The target is a DUF1249 domain-containing protein from Pseudomonadota.

Target sequence: MMQTLRQGRMPRNSLVAPLPNSFSGLMEMYEGNYIRLRKLLGDKDSMPAVAVSRVDHGMDLYLQVLEQTKYTATIALTYYFSDAEEGFLAYPNLKLRIYYDALQAEVMSQAYKRRDPNFHAFNHKVDPTLLKRWRMNRFLYKWLSYCDRQGHSFQVGATSGQNQLITKNVEIPLQDKASSSTIIE

Starting binder, a nanobody numbered sequentially along its chain: QVQLQESGGGLVQAGGSLRLSCAASGSISGIFVMGWYRQAPGKEREFVATISRNGSTNYADSVKGRFTISRDNAKNTVYLQMNSLKPEDTAVYYCAVSQLPEVDSEEDFDYWGQGTQVTVSS

Predicted complex (target, then binder):
Amino acid sequence: MMQTLRQGRMPRNSLVAPLPNSFSGLMEMYEGNYIRLRKLLGDKDSMPAVAVSRVDHGMDLYLQVLEQTKYTATIALTYYFSDAEEGFLAYPNLKLRIYYDALQAEVMSQAYKRRDPNFHAFNHKVDPTLLKRWRMNRFLYKWLSYCDRQGHSFQVGATSGQNQLITKNVEIPLQDKASSSTIIE
Amino acid sequence: QVQLQESGGGLVQAGGSLRLSCAASGSISGIFVMGWYRQAPGKEREFVATISRNGSTNYADSVKGRFTISRDNAKNTVYLQMNSLKPEDTAVYYCAVSQLPEVDSEEDFDYWGQGTQVTVSS
């Protein structure tokens, strides 16, 4: 639900992370993203290597597990949009790192840049690198929350899902469109 | 990079109507939410309305029933139909867009327009 600040009142209904210039705030964001990703993906030993989650009245959500070790995983998570010139464009095309032992997840790369002069209206002197990481991971936090509310899941065999999970014959947009996306390292 | 161009502002009598438009251009893939904020002189910027890609809308209580937000996804343009205008609606109206599928605060908007003046005379 959209909220606005009004004089003398601050709604308390959001899981908004601490101030963006805080290292501890960033770590809390990583922890929150881990929880949301684990709910979305399910058991690490059962994650499909390539999958699509389809929901009513929403966009298909694409998962690719790029790398998995005992302690970590790297995944790509995105929608695809039709484009008359390029065929398909992946967006937000996030590359995510999951640290199972640390119970943390972070955005490794992102398809867009979030530096906007109007965001500096907070008028804080903020370390640009810390602010950039905070913005990327806040995007992930809110996006995963939205995916969850839409009913998306990649849990194999889940009994309460309201999505269609497609794990066979998943093809095509991922191979062509990876080269057309913008990745931020 | 997204550029936003507002239009449709002006001077109108109380009780009148105006229609604001805002066209988005540039890297427009991934724009999910479009909306309007306004700022009167000496006041903080306040939320007016939002519309998501799927057509879901939200309105500030002060404008419900009088304002209607709509969008044309093919043109990446958002509109604000403002009816039954009051002097307290006088403000600079800003178009804003978000690359998040849902928004719950001003900080969720990535790009902002330059603003268009709406003046409602009594």

All structures and effects here come from comparing computed models of the interface, and none is measured.

Mutant 1. With methionine in place of Phe32 in CDR1 and phenylalanine in place of Pro101 in CDR3, is the binder predicted to become less sticky toward the target?

Result: No, it is predicted to be far stickier. Binder Pro101 touches only the target's helical Trp143 and Tyr146. In a new pose, Phe101 keeps both and adds target Met59, Tyr79, Phe81, Tyr91 and Pro92, while binder residue 32 trades target Tyr79 for Tyr91. A phenyl ring plausibly suits this largely aromatic pocket, though neither mutation is tested alone. This mutant becomes the baseline.

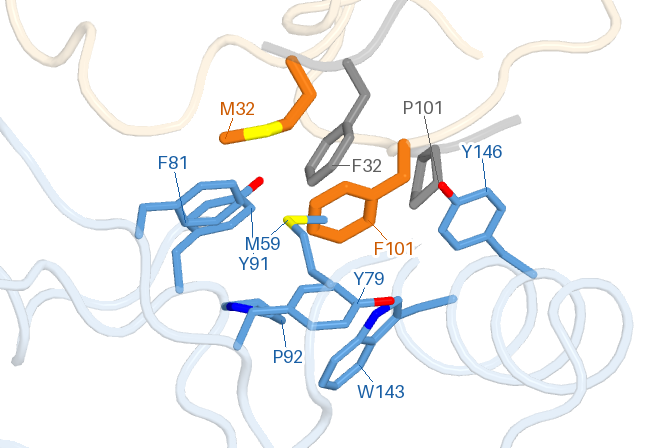
Binder Phe101 and Met32 replace proline and phenylalanine near target Phe81, Tyr91 and Trp143, with old side chains gray, new ones orange and target residues blue. Throughout, dashed lines are the polar contacts of just the one model drawn; the description keeps to bonds found in a majority of the models.

Mutant 2. Would leucine in place of Phe101 and tyrosine in place of Glu107, both in CDR3, tighten or loosen the binder's predicted grip?

Result: Loosen it greatly, by prediction. In the baseline, binder Phe101 fills the pocket, whereas Glu107 only grazes target Arg138. The mutant cannot be placed reliably, so its contacts are unknown, but losing the ring is the likelier cause. The baseline stands.

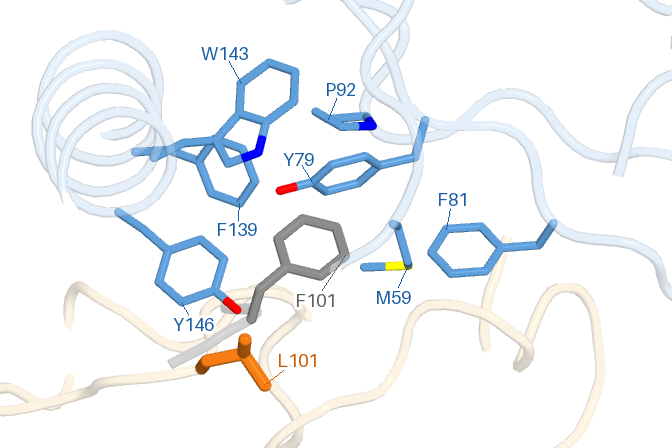
Leucine in place of binder Phe101, with target Tyr79, Phe81, Trp143 and Tyr146.

Mutant 3. True or false: putting threonine in place of Ser29, leucine in place of Gly30 and threonine in place of Glu102 changes the binder's predicted affinity very little?

Result: True. In CDR1, Thr29 meets target Ser181, and Leu30 lies against target Phe81, Leu89 and Tyr91, replacing glycine's backbone hydrogen bond to Tyr91. In CDR3, residue 102 exchanges its salt bridge to target Arg149 for a hydrogen bond. The pose shifts, drawing binder Arg53 and Phe101 off target Phe81, so gains and losses may cancel. Nothing is carried forward.

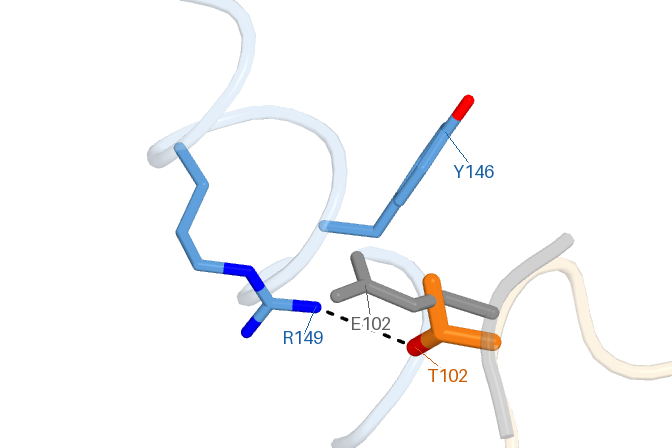
Threonine in place of binder Glu102, beside target Tyr146 and Arg149.

Mutant 4. Which label fits the prediction for a binder with threonine in place of Gly30, glutamate in place of Gln99 and asparagine in place of Phe101: beneficial, detrimental or neutral?

Result: Detrimental, with a large predicted loss. In the baseline, binder Gly30 and Gln99 form backbone hydrogen bonds to target Tyr91, but no trustworthy pose shows their fate. Small, polar asparagine seems a poor match for the hydrophobic pocket, although the other mutations may contribute. The baseline is unchanged.

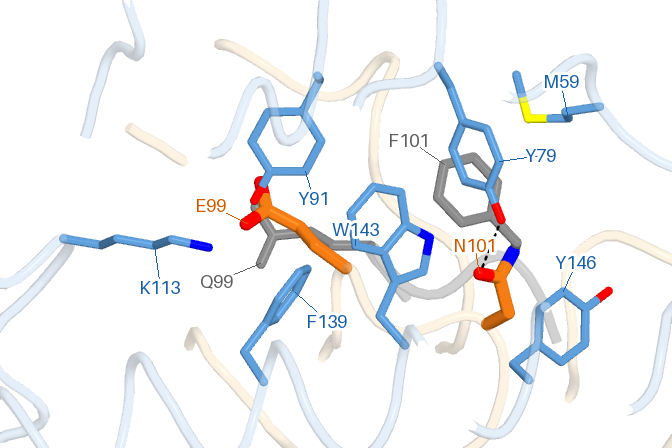
Asparagine and glutamate in place of binder Phe101 and Gln99, with target Tyr91, Phe139 and Trp143.

Mutant 5. Does tyrosine in place of Arg53 in CDR2, together with leucine in place of Phe101, weaken or strengthen the binder's modelled association with the target?

Result: It weakens the modelled association sharply. Binder Tyr53 rests on target Phe81, as the arginine does. The pose is different, however, and binder Leu101 lacks phenylalanine's contacts with target Pro92, Trp143 and Tyr146. Leucine appears too small to span the pocket from strands to helix. Neither mutation is kept.

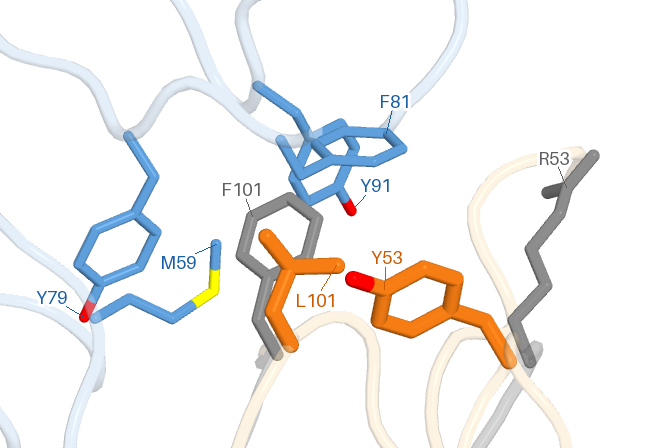
Leucine and tyrosine in place of binder Phe101 and Arg53, near target Tyr79, Phe81 and Tyr91, with the old binder overlaid on the new pose.

Mutant 6. Should a binder with methionine in place of Phe101 and leucine in place of Glu102 be considered a predicted gain-of-binding mutant?

Result: No, its predicted binding falls steeply. No dependable pose emerges, so any explanation is tentative. Flexible methionine lacks the flat face that phenylalanine offers the pocket, and uncharged leucine cannot reproduce glutamate's salt bridge to target Arg149. The baseline stays.

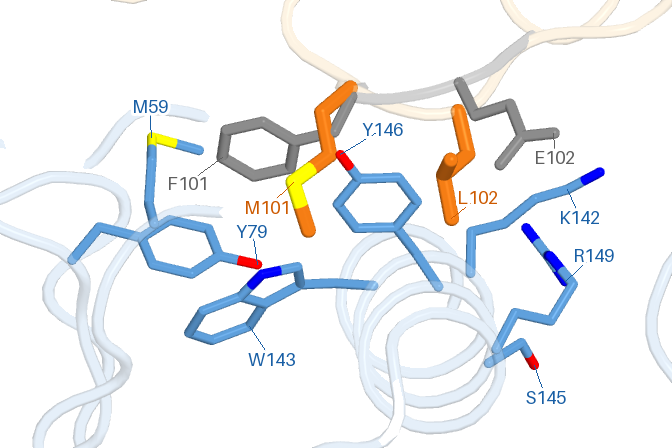
Methionine and leucine in place of binder Phe101 and Glu102, overlaid on the earlier pose near target Trp143, Tyr146 and Arg149.

Mutant 7. With tryptophan in place of Arg53, is the binder expected to become less sticky?

Result: No, it is expected to be stickier. Binder Arg53 leans on target Phe81, and with a shift in pose Trp53 reaches both Phe81 and the target's loop residue Met59. The broad indole ring probably covers this hydrophobic edge of the pocket better than a charged side chain does. As the only mutation, it earns the credit, and it joins the baseline.

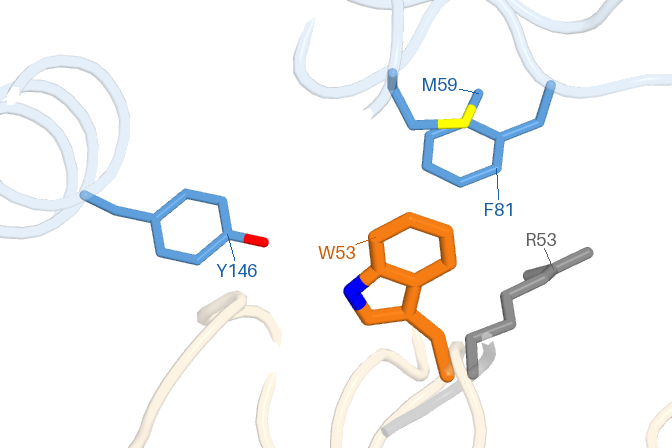
Tryptophan in place of binder Arg53, with target Met59, Phe81 and Tyr146.

Mutant 8. Would tyrosine in place of Phe101, valine in place of Asp104 and serine in place of Asp110 tighten or loosen the binder's computed grip?

Result: The computed grip is far looser. The mutant's placement is too uncertain to read contacts from. Tyrosine keeps the ring but adds a hydroxyl that the pocket may not accommodate, and valine removes the charge that pairs with target Lys142. Binder Asp110 has no stable contact to lose. None of these mutations is retained.

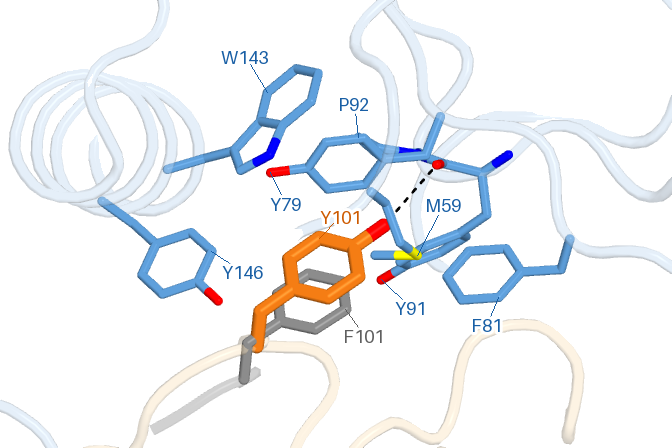
Tyrosine in place of binder Phe101, among target Tyr79, Tyr91, Trp143 and Tyr146.

Mutant 9. True or false: methionine in place of Gln99, leucine in place of Phe101 and aspartate in place of Glu107 leave the binder's predicted affinity close to the baseline's?

Result: False; predicted binding deteriorates badly. Binder Met99 preserves the backbone hydrogen bond to target Tyr91 and adds contact with Ile183, while binder Asp107 gains a backbone hydrogen bond to target Arg138. Yet binder Leu101, though it picks up target Met59, loses Phe81, Pro92 and Trp143. Poorer pocket filling seems to outweigh the additions, and the baseline holds.

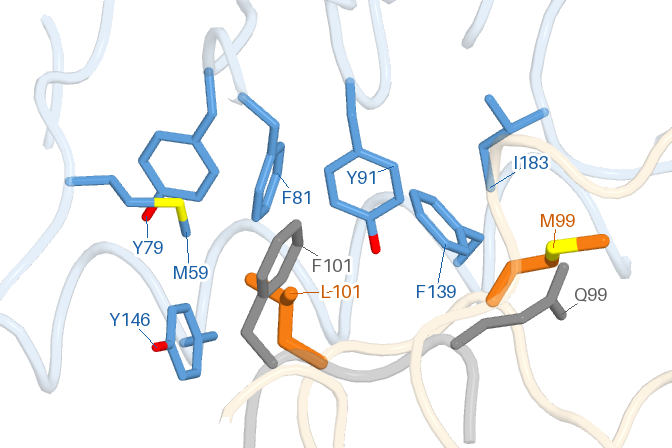
Leucine and methionine in place of binder Phe101 and Gln99, with target Tyr91, Phe139, Tyr146 and Ile183.

Mutant 10. Beneficial, detrimental or neutral: which is predicted for a binder with isoleucine in place of Trp53 and methionine in place of Leu100?

Result: It is predicted to be strongly detrimental. Binder Met100 touches target Phe139 and Lys142 just as leucine does, but binder Ile53 keeps only target Met59. In the shifted pose, binder Phe101 also leaves target Phe81 while gaining Phe139. Uncovering Phe81 may explain the loss, though a cost from methionine cannot be excluded. Both mutations are dropped.

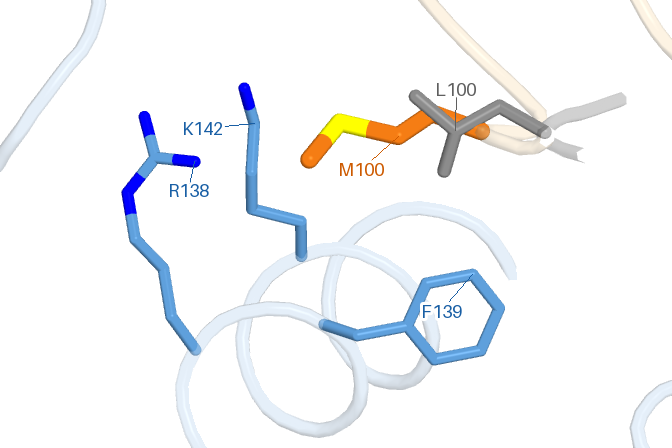
Methionine in place of binder Leu100, beside target Arg138, Phe139 and Lys142.

Mutant 11. Does isoleucine in place of Gly30 weaken or strengthen the binder's predicted association with the target?

Result: It does neither appreciably, by prediction. Binder Gly30 merely brushes target Tyr91, whereas Ile30 settles against target Phe81, Leu89 and Tyr91. The pose shifts, and binder Gln99 gains target Ile183. These added contacts do not explain the flat outcome. The baseline keeps its glycine.

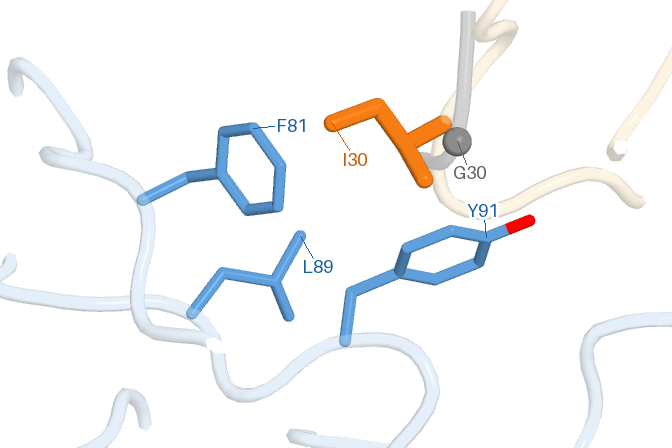
Isoleucine in place of binder Gly30, with target Phe81, Leu89 and Tyr91.

Mutant 12. Should phenylalanine in place of Met32, with asparagine in place of Gln99, count as a predicted gain of binding for the nanobody?

Result: No, it is predicted to lose binding. The restored binder Phe32 adds target Phe81 to methionine's contact with Tyr91, and binder Asn99 retains glutamine's contacts with target Tyr91 and Phe139. However, the pose shifts and binder Phe101 loses target Phe81. Either the bulkier ring at 32 or the shorter side chain at 99 could disturb its seating. The baseline remains.

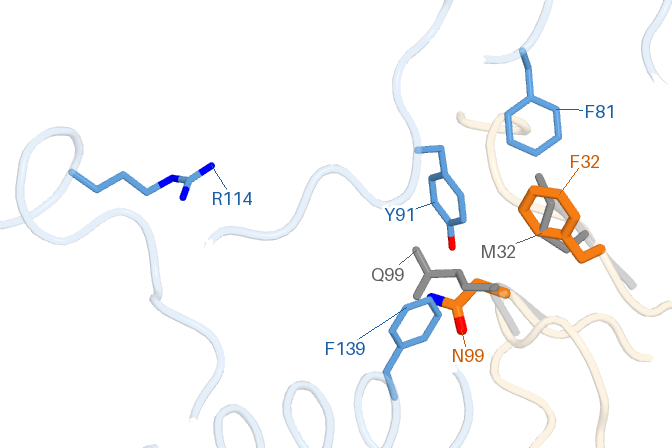
Asparagine and phenylalanine in place of binder Gln99 and Met32, near target Phe81, Tyr91 and Phe139.

Mutant 13. With phenylalanine in place of Ser29, valine in place of Gly30 and asparagine in place of Ile31, does the modelled binder become less sticky?

Result: No, it is modelled as stickier. Binder Ser29 has no lasting contact, but in a shifted pose Phe29 lies on the target's strand residues Phe81, Leu89 and Tyr91 and makes a backbone hydrogen bond to Tyr91. Binder Val30 and Asn31 have no steady partners. The ring on this hydrophobic patch is the likeliest contributor, although its neighbors may help shape CDR1. All three mutations enter the baseline.

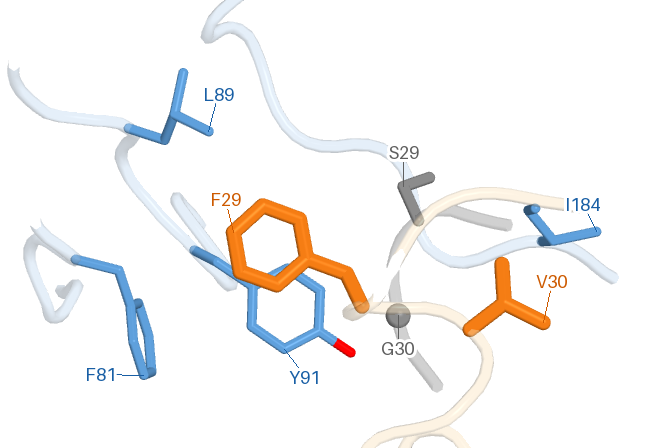
Phenylalanine and valine in place of binder Ser29 and Gly30, near target Phe81, Leu89 and Tyr91, with the old binder overlaid on the new pose.

Mutant 14. Would methionine in place of Phe101 and leucine in place of Tyr111 tighten or loosen the binder's expected grip?

Result: The expected grip loosens. Binder Met101 retains much of the pocket but loses target Met59 and Phe81, and Leu111 gives up tyrosine's faint touch on target Ile184 and Glu185. As the pose shifts, binder Val30 meets target Asn118, apparently without compensating. Methionine probably fills the pocket less fully than phenylalanine. Neither mutation is adopted.

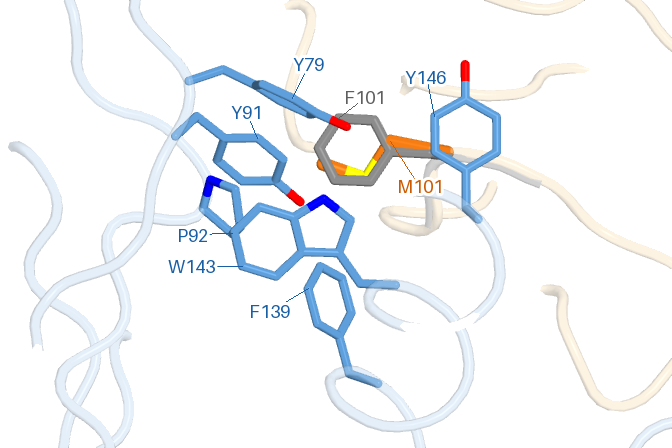
Methionine in place of binder Phe101, near target Tyr79, Trp143 and Tyr146, with the old binder overlaid on the new pose.

Mutant 15. True or false: arginine in place of both Leu100 and Phe109 in CDR3 makes little difference to the binder's predicted affinity?

Result: False; predicted binding deteriorates severely. In the baseline, binder Leu100 sits against target Phe139 and Lys142, while binder Phe109 makes no consistent contact. The mutant has no reliable pose. Added positive charge may be repelled by target Arg138 and Lys142, or losing Phe109 may unsettle the binder's loop. The baseline is retained.

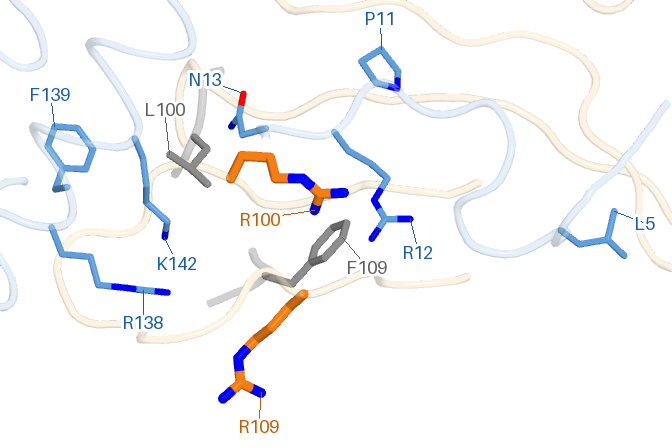
Arginines in place of binder Leu100 and Phe109, with target Arg138, Phe139 and Lys142.

The best design overall is mutant 13, which carries Phe29, Val30, Asn31, Met32, Trp53 and Phe101. Its interface is modelled with confidence, and its predicted binding is far better than the starting binder's.

Final sequence: QVQLQESGGGLVQAGGSLRLSCAASGSIFVNMVMGWYRQAPGKEREFVATISWNGSTNYADSVKGRFTISRDNAKNTVYLQMNSLKPEDTAVYYCAVSQLFEVDSEEDFDYWGQGTQVTVSS

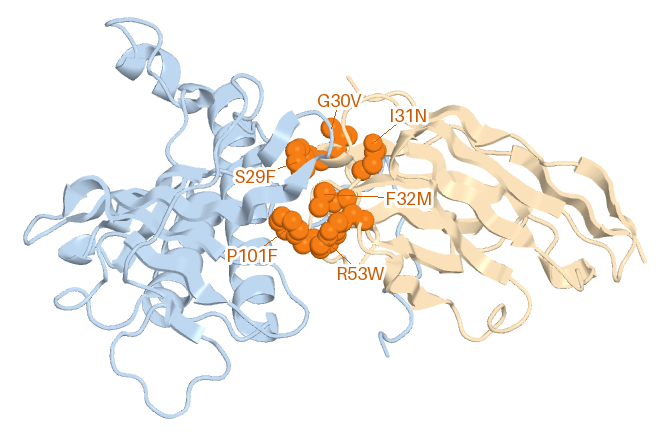
The whole final complex, with the target pale blue, the binder pale orange and side chains that differ from the start as orange spheres.

Against this target, the predictions favor phenylalanine at binder position 101, spanning the pocket from target Tyr79, Phe81 and Tyr91 to Trp143 and Tyr146. They also favor tryptophan at 53 over target Met59 and Phe81 and, less certainly, phenylalanine at 29 and methionine at 32 on the target's strands. Around this core, the best design keeps binder Gln99 with its backbone hydrogen bond to target Tyr91, and hydrophobic Leu100 against target Phe139. Its acidic residues complement the target's basic helix: binder Glu102 pairs with Arg149, Asp104 with Lys142, and Asp108 with Arg138 and Lys142.

The predictions disfavor every mutant with leucine, methionine, asparagine or tyrosine at binder position 101, though each also carries other mutations. They likewise suggest avoiding changes that uncover target Phe81 or bring positive charge toward the helix. Extra hydrophobic contact alone, as with isoleucine at binder position 30, brings no clear predicted gain.